Interviewer: How does an antibody grip a surface where acidic side chains lie among aromatic rings, beside a loop with exposed backbone? That is the problem at this site on a DUF3850 domain-containing protein from Serratia.

The target sequence is: MSHELKILPEFFNAVISGHKKAEIRKADRLFSAGDELWLREWTVKNGYTGRDVYRVITHVADLMGYAPGYVMLSIEAEIKGVSCQ

The starting antibody Fv, numbered sequentially along each chain, is: VH: QVQLQQSGPRLVRPSQTLSLTCAISGDSVSSNNIIWSWIRQSPSRGLEWLGRTYYKDSGNNDYAVSVKSRITVNPDTSRNQFTLQLNSVTPEDTALYYCARSDPDPDPYAFHYWGQGTLVTVSS VL: QSALTQPASVSGSPGQSITISCTGTSSDVGYIRRVTWYQQHPDKAPKVLLYYVSKRASGVSSRFSGSKSGNTASLTISGLQAEDQADYHCSSKGSGGELVFGGGTKLTVL

Modelled complex:
Amino acid sequence: MSHELKILPEFFNAVISGHKKAEIRKADRLFSAGDELWLREWTVKNGYTGRDVYRVITHVADLMGYAPGYVMLSIEAEIKGVSCQ
Amino acid sequence: QVQLQQSGPRLVRPSQTLSLTCAISGDSVSSNNIIWSWIRQSPSRGLEWLGRTYYKDSGNNDYAVSVKSRITVNPDTSRNQFTLQLNSVTPEDTALYYCARSDPDPDPYAFHYWGQGTLVTVSS
Amino acid sequence: QSALTQPASVSGSPGQSITISCTGTSSDVGYIRRVTWYQQHPDKAPKVLLYYVSKRASGVSSRFSGSKSGNTASLTISGLQAEDQADYHCSSKGSGGELVFGGGTKLTVL
């Protein structure tokens, strides 16, 4: 499953640098470990910038006690061993 | 109508710098979130994307690994154009060079606008 | 050798359907994700047919369709016409963020 998500430039830069390894998202769909995130850099003023990156979800944490209706997605760079031919 | 008009030399000697220009009409090189690219085509390697510039974020240009150490792509608002500089050329850089534009929405990798092409020969 | 493998040539008769494949074949491309298909007539620049695997560019006939299964994208042209004779290129994003093109496929309409 591949999930298309908007990401603001500051957070996009943190993801591609390798410093940001998690995403907090509204649980408006089923996120599962092994799913792909397609993170598209996006701004309120100008829309999509054209930069994007793919990440894979390694763990999903329910944030009920902290932020009901939200999950934290642990993410890693592309999984070569999980991709089918 | 957006149009891309190319100019530059057709013959360049080995070790020199290849410089090409793409003049834009019907839009501005400084338009928000438009992506300006250079692509080349040769019989031996087919189509090769070389690099792109985002005018507003020109410090974040992306370049193909094969040419990254030798390439620069620059916008020029005063002339409404963007340029390719490729240093230290060899005969393997002989190709038909295209400038192209894509729009991040819907797809930054779909080039709907192309220049007419410039055949550049690198030879002594 | 291109990181995206396409057949060098395909052929078909008017009215038939043909399919052109595009497969990721190197560690640089790895897994193909979004695929763009271009048509290129002799002495002309490429023209976008499909993007995002299956979305047709404005003005492109519904005879052109796209799909992806595993690490292979496919362009299908139904109801072949003489003007479909051209070169066809696929492209995808490489693992390092660069755009990669396939080697191209020459379609001959007999």
């Amino acid at each position: 499953m591949s999930h298309e998500l908007k990401i603001l430039p500051e957070f996009f830069n943190a993801v591609i640098s390798g410093h940001k390894k998690a995403e907090i998202r509204k649980a408006d769909r089923l996120f599962s470990a092994g799913d792909e995130l397609w993170l598209r850099e996006w701004t309120v003023k100008n829309g999509y910038t054209g930069r994007d990156v793919y990440r894979v979800i390694t763990h999903v944490a329910d944030l009920m006690g902290y932020a009901p209706g939200y999950v934290m997605l642990s993410i890693e760079a592309e999984i070569k061993g999980v991709s089918c031919q | 109508q957006v149009q891309l008009q190319q100019s530059g030399p057709r013959l360049v000697r080995p070790s020199q710098t290849l410089s090409l220009t793409c003049a834009i009409s019907g839009d501005s090189v400084s338009s928000n979130n438009i992506i300006w690219s250079w692509i080349r085509q040769s019989p031996s390697r087919g189509l090769e994307w070389l690099g792109r510039t985002y005018y507003k974020d020109s410090g974040n240009n992306d370049y193909a690994v094969s040419v990254k150490s030798r390439i620069t792509v620059n916008p020029d608002t005063s002339r409404n154009q963007f340029t390719l500089q490729l240093n230290s050329v060899t005969p393997e850089d002989t190709a038909l060079y295209y400038c192209a534009r894509s729009d991040p929405d819907p797809d930054p990798y779909a080039f709907h606008y192309w220049g007419q092409g410039t055949l550049v020969t690198v030879s002594s | 050798q291109s990181a995206l493998t396409q057949p060098a040539s395909v052929s078909g008769s008017p009215g038939q359907s043909i399919t052109i494949s595009c497969t990721g074949t190197s560690s640089d491309v790895g897994y193909i994700r979004r695929v763009t298909w271009y048509q290129q007539h002799p002495d002309k620049a490429p023209k976008v047919l499909l993007y995002y695997v299956s979305k047709r560019a404005s003005g492109v006939s519904s005879r052109f369709s796209g799909s992806k299964s595993g690490n292979t994208a496919s362009l299908t042209i139904s109801g072949l016409q003489a003007e479909d004779q051209a070169d066809y290129h696929c492209s995808s994003k490489g693992s390092g963020g660069e755009l990669v093109f396939g080697g191209g496929t020459k379609l001959t309409v007999l």

Designer: It has to offer partners to the charges and backbone it buries while covering the rings. All structures and binding effects here are computed predictions, not experimental measurements.

Interviewer: The first trial is light K93F. Does it bind better or worse than the start?

Designer: Worse; predicted binding drops. Light K93, in CDR-L3, forms a salt bridge with target D52 and hydrogen-bonds to its backbone. A phenylalanine side chain can do neither, which may be why the variant has no reliable pose. The starting design stays.

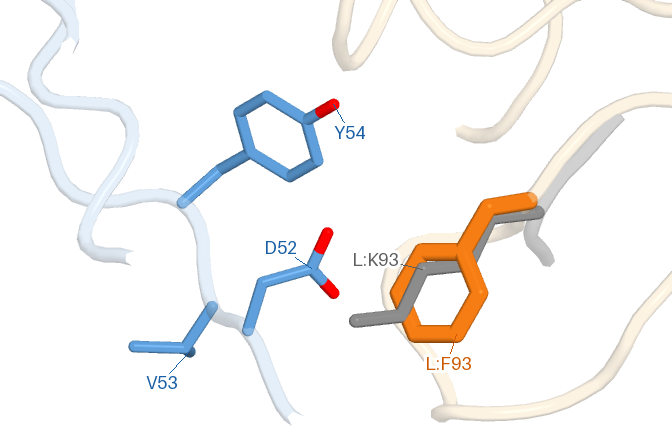
Light K93F is laid onto the earlier pose near target D52, V53 and Y54, with the old side chain gray, the new orange and the target residues blue. Here and below, any dashes link polar atoms that lie close in one sampled model; some don't hold up in repeat predictions, and the text doesn't count them.

Interviewer: Is binding enhanced by heavy D107Y, heavy Y109H and light K93R together?

Designer: Yes, it is predicted to be enhanced, making this the best design so far. In CDR-H3, heavy D107 has no stable contact, whereas tyrosine lies against target W38. Heavy Y109 only grazes target G50 and D52, while histidine meets D52 with a hydrogen bond. Light R93 keeps the salt bridge to target D52 and reaches target Y54, though it lacks the backbone bond here. Covering rings while satisfying the acid plausibly helps, but the pose shifts and no single replacement can take the credit.

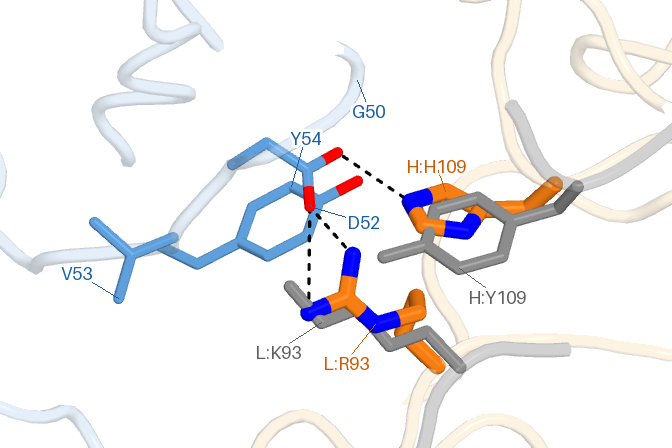
Light K93R and heavy Y109H are shown with target G50, D52, V53 and Y54.

Interviewer: Is heavy R52H a help, a hindrance or neither?

Designer: A large predicted hindrance, so it is dropped. Heavy R52, in CDR-H2, has no lasting contact with the target, yet histidine leaves the docking uncertain. The contacts don't explain this.

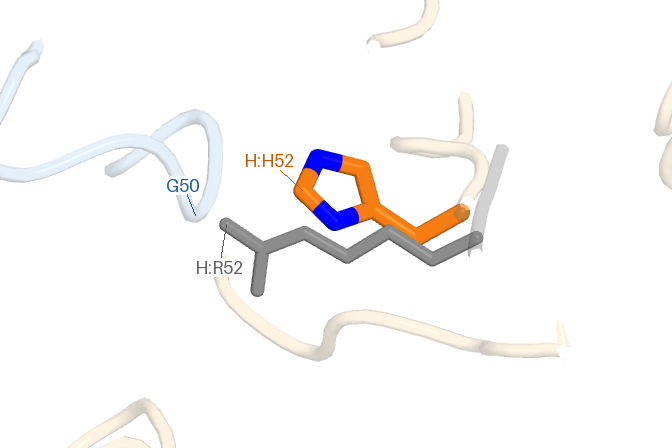
Heavy R52H is shown near target G50.

Interviewer: Where does heavy P104N with light R93F and light G94A land relative to the best design so far?

Designer: Far below it in predicted binding, and none is kept. Heavy P104, in CDR-H3, rests against target Y48, T49 and G50, and its backbone hydrogen-bonds to target R40. Light R93 pairs with target D52, while light G94 has no steady partner. The variant cannot be placed with confidence, and this trial cannot apportion the blame.

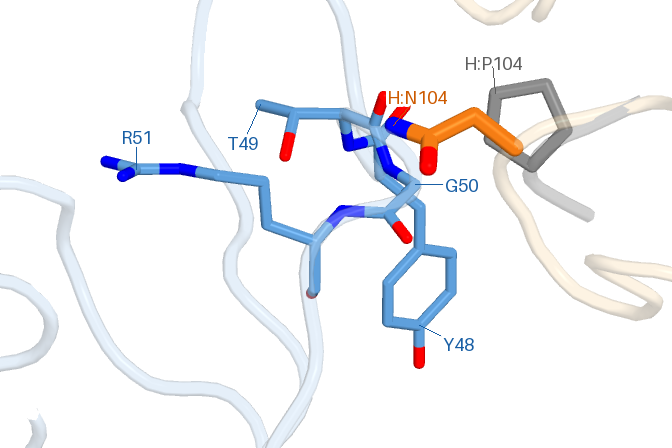
Heavy P104N is laid onto the earlier pose beside target Y48, T49, G50 and R51.

Interviewer: How would you classify heavy P104N alone?

Designer: As strongly affinity-reducing in the prediction, so proline stays. This replacement is enough by itself to leave no dependable pose. Proline's ring probably both fits the target loop and holds the heavy backbone toward target R40, which a flexible, polar asparagine would do poorly.

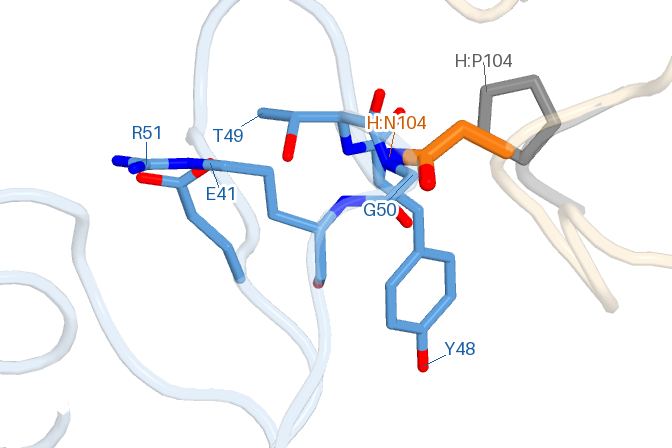
Heavy P104N is overlaid on the earlier pose with target E41, Y48, T49, G50 and R51.

Interviewer: Does heavy P108S bind better or worse?

Designer: Far worse, as modelled, and it is set aside. Heavy P108 sits against target G50, where the absence of a side chain lets a ring approach the backbone. With serine, no convincing pose emerges. I infer that it gives up that close fit, some CDR-H3 rigidity, or both.

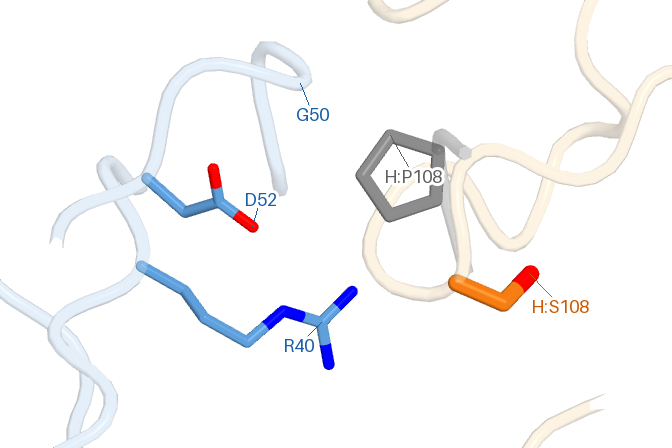
Heavy P108S is laid onto the earlier pose near target R40, G50 and D52.

Interviewer: Do heavy I34V, light G30N and light V53G together enhance binding?

Designer: Yes, computed binding is enhanced, and all three carry forward. Light G30, in CDR-L1, has no steady partner, but asparagine touches target E78 and hydrogen-bonds to it. Heavy position 34 and light position 53 make no stable contact before or after. Elsewhere, light S95 meets target E78, and heavy D57 comes near the like charge of target E41. An amide donating to an acid is a plausible benefit, but its effect is not isolated.

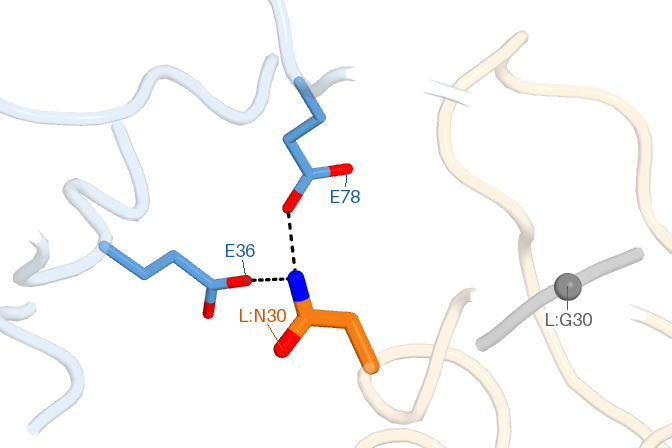
Light G30N is shown with target E36 and E78, with the old binder laid onto the new pose.

Interviewer: What is your verdict on light D28K?

Designer: A predicted help, and it joins the best design so far. Light D28, in CDR-L1, puts a negative charge near target E78. Lysine removes that repulsion, lies against target K80 and makes a backbone-to-backbone hydrogen bond with target G81.

Charge relief is a likely contributor, though the neighbours rearrange too. Light Y52 gains a hydrogen bond to target E4, light R33 meets target Y54, and light R34 trades target E36 and Y54 for W38. Heavy D57 also ends its close approach to target E41.

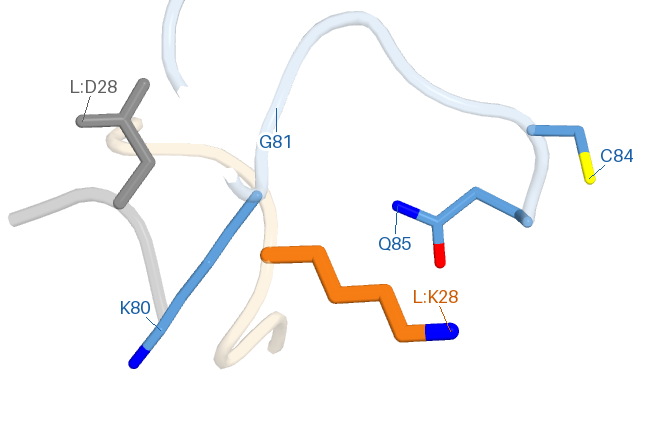
Light D28K is shown with target K80, G81, C84 and Q85, with the old binder laid onto the new pose.

Interviewer: Where does the combination of light N30T, R34L and Y52L land?

Designer: Far below the best design so far, by prediction, and it is discarded. Light N30 by now only brushes target E36 and E78, and threonine holds neither. At light 34, leucine contacts target Y54 in place of W38. At light 52, in CDR-L2, leucine still covers target W38 but cannot hydrogen-bond to target E4. Heavy H109 also loses its packing against target D52, while heavy D105 gains a salt bridge to target R40. Stripping polar groups from beside an acidic surface may be the cost, but the replacements cannot be judged separately.

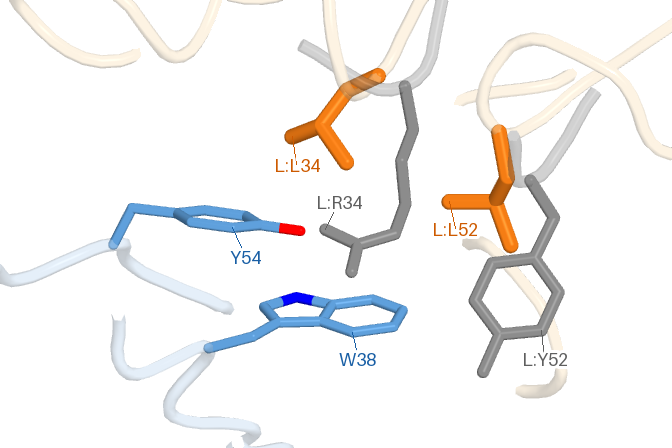
Light R34L and Y52L are shown with target W38 and Y54, with the old binder laid onto the new pose.

Interviewer: Is heavy P106H affinity-enhancing, affinity-reducing or neutral?

Designer: It is expected to be affinity-reducing, so it is not kept. The backbone of heavy P106 hydrogen-bonds to target R40, whereas histidine finds no steady contact. The pose shifts, heavy P104 loses its own bond to that arginine, and CDR-H2 loses contacts with target G50 and R51. New hydrogen bonds from heavy N32 and N33 apparently do not compensate.

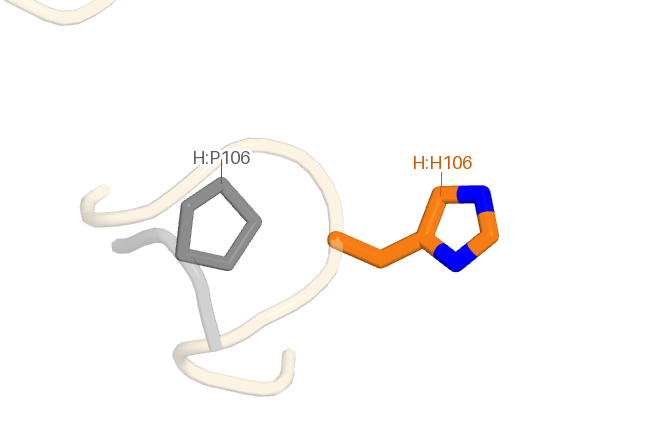
Heavy P106H is shown with the old binder laid onto the new pose and no target residue close enough to draw.

Interviewer: And heavy H109N, better or worse?

Designer: Worse; modelled binding drops, and histidine stays. Heavy H109 presses against target D52 and hydrogen-bonds to it. Asparagine holds no stable contact, and in the shifted pose heavy Y54 gains target T49 while heavy N60 loses target R51. Polarity alone seems insufficient: histidine may have a reach and shape that the shorter asparagine and the original, bulkier tyrosine lack.

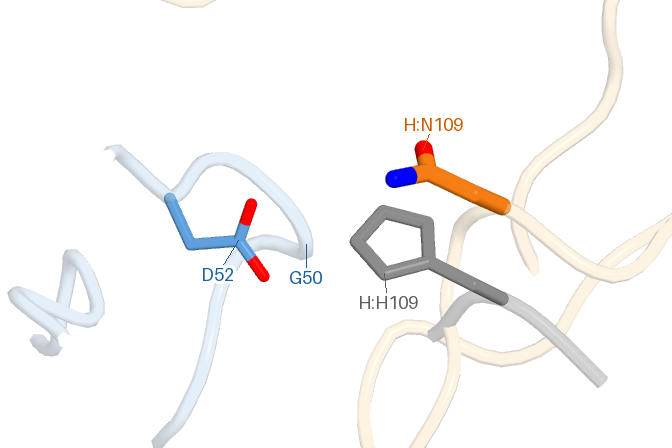
Heavy H109N is shown with target G50 and D52.

Interviewer: Is binding enhanced by heavy P104L?

Designer: No, predicted binding is greatly diminished, and proline remains. Its fit against target Y48, T49 and G50 gives way to an uncertain pose. Since nonpolar leucine fares badly as well as polar asparagine, proline's shape and backbone restraint probably matter more than hydrophobicity.

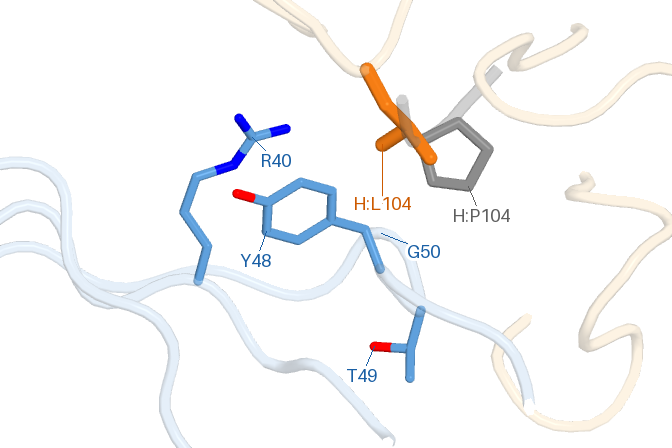
Heavy P104L is shown with target R40, Y48, T49 and G50.

Interviewer: Does light R93Y help or hinder?

Designer: It is a major hindrance in the prediction, so arginine stays. Light R93 here has a salt bridge to target D52, a hydrogen bond to its backbone and contact with target Y54. Tyrosine yields no trustworthy pose. Together with the phenylalanine result, that suggests a ring cannot stand in for positive charge, even with a hydroxyl attached.

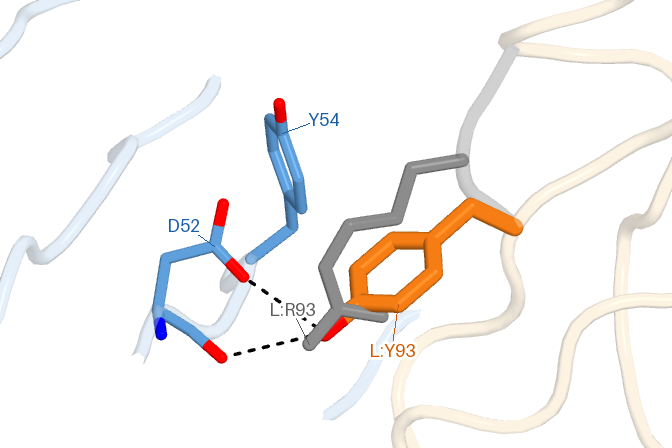
Light R93Y is shown with target D52 and Y54.

Interviewer: Where does light G97T land against the best design so far?

Designer: Above it in computed binding, so it is kept. Neither glycine nor threonine at this CDR-L3 position touches the target consistently, so the contacts leave the gain unexplained.

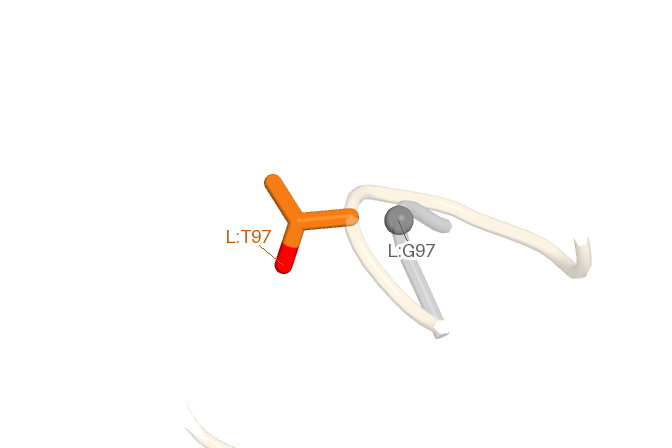
Light G97T is shown with no target residue near enough to draw.

Interviewer: How do you classify heavy Y54N with light R33H and light R93L?

Designer: As sharply affinity-reducing, by prediction, and none carries forward. Heavy Y54 lies against target G50 and R51. Light R33 forms salt bridges with target E36 and E78, light R93 with target D52, and both touch target Y54. The variant has no reliable placement. Losing a broad ring and two positive charges could account for that, though their shares are unknown.

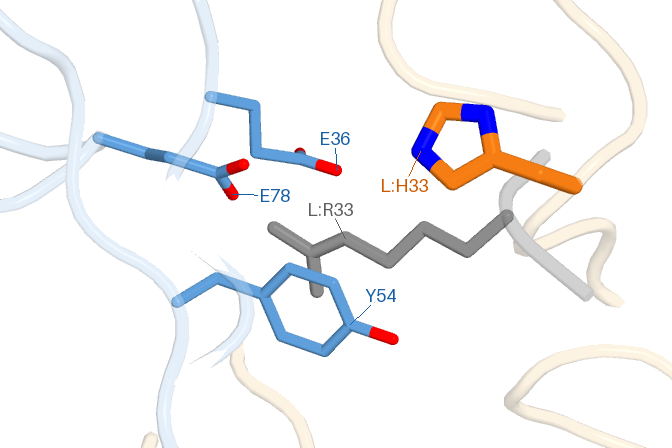
Light R33H is shown with target E36, Y54 and E78.

Interviewer: Which design is best overall?

Designer: The one carrying heavy I34V, D107Y and Y109H with light D28K, G30N, V53G, K93R and G97T. It is predicted to bind far better than the start, with a confidently modelled interface.

Its sequence is: VH: QVQLQQSGPRLVRPSQTLSLTCAISGDSVSSNNVIWSWIRQSPSRGLEWLGRTYYKDSGNNDYAVSVKSRITVNPDTSRNQFTLQLNSVTPEDTALYYCARSDPDPYPHAFHYWGQGTLVTVSS VL: QSALTQPASVSGSPGQSITISCTGTSSKVNYIRRVTWYQQHPDKAPKVLLYYGSKRASGVSSRFSGSKSGNTASLTISGLQAEDQADYHCSSRGSGTELVFGGGTKLTVL

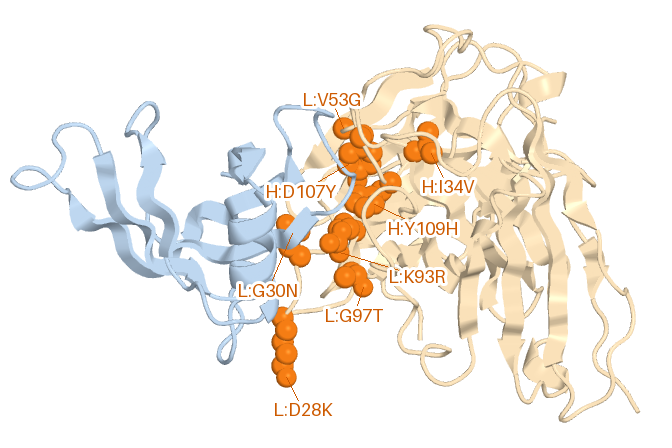
The whole final complex is shown with the target pale blue, the binder pale orange and the side chains that differ from the start as orange spheres.

Interviewer: What does this target want from a binder?

Designer: The predictions favor positive charges and hydrogen-bond donors facing its acids: light R93 and heavy H109 at target D52, light R33 at target E36 and E78, and light Y52 at target E4. In the favored design, heavy Y107, light R34 and light Y52 cover target W38. Along the target loop and R40, the predictions favor prolines at heavy 104, 106 and 108, flanked by heavy N33 and Y54.

They also prefer lysine to aspartate at light 28, threonine at light 97 and arginine at heavy 52, although none is a steady contact in the final interface. They argue against uncharged side chains at light 93, shortening heavy H109 to asparagine, and replacing the CDR-H3 prolines.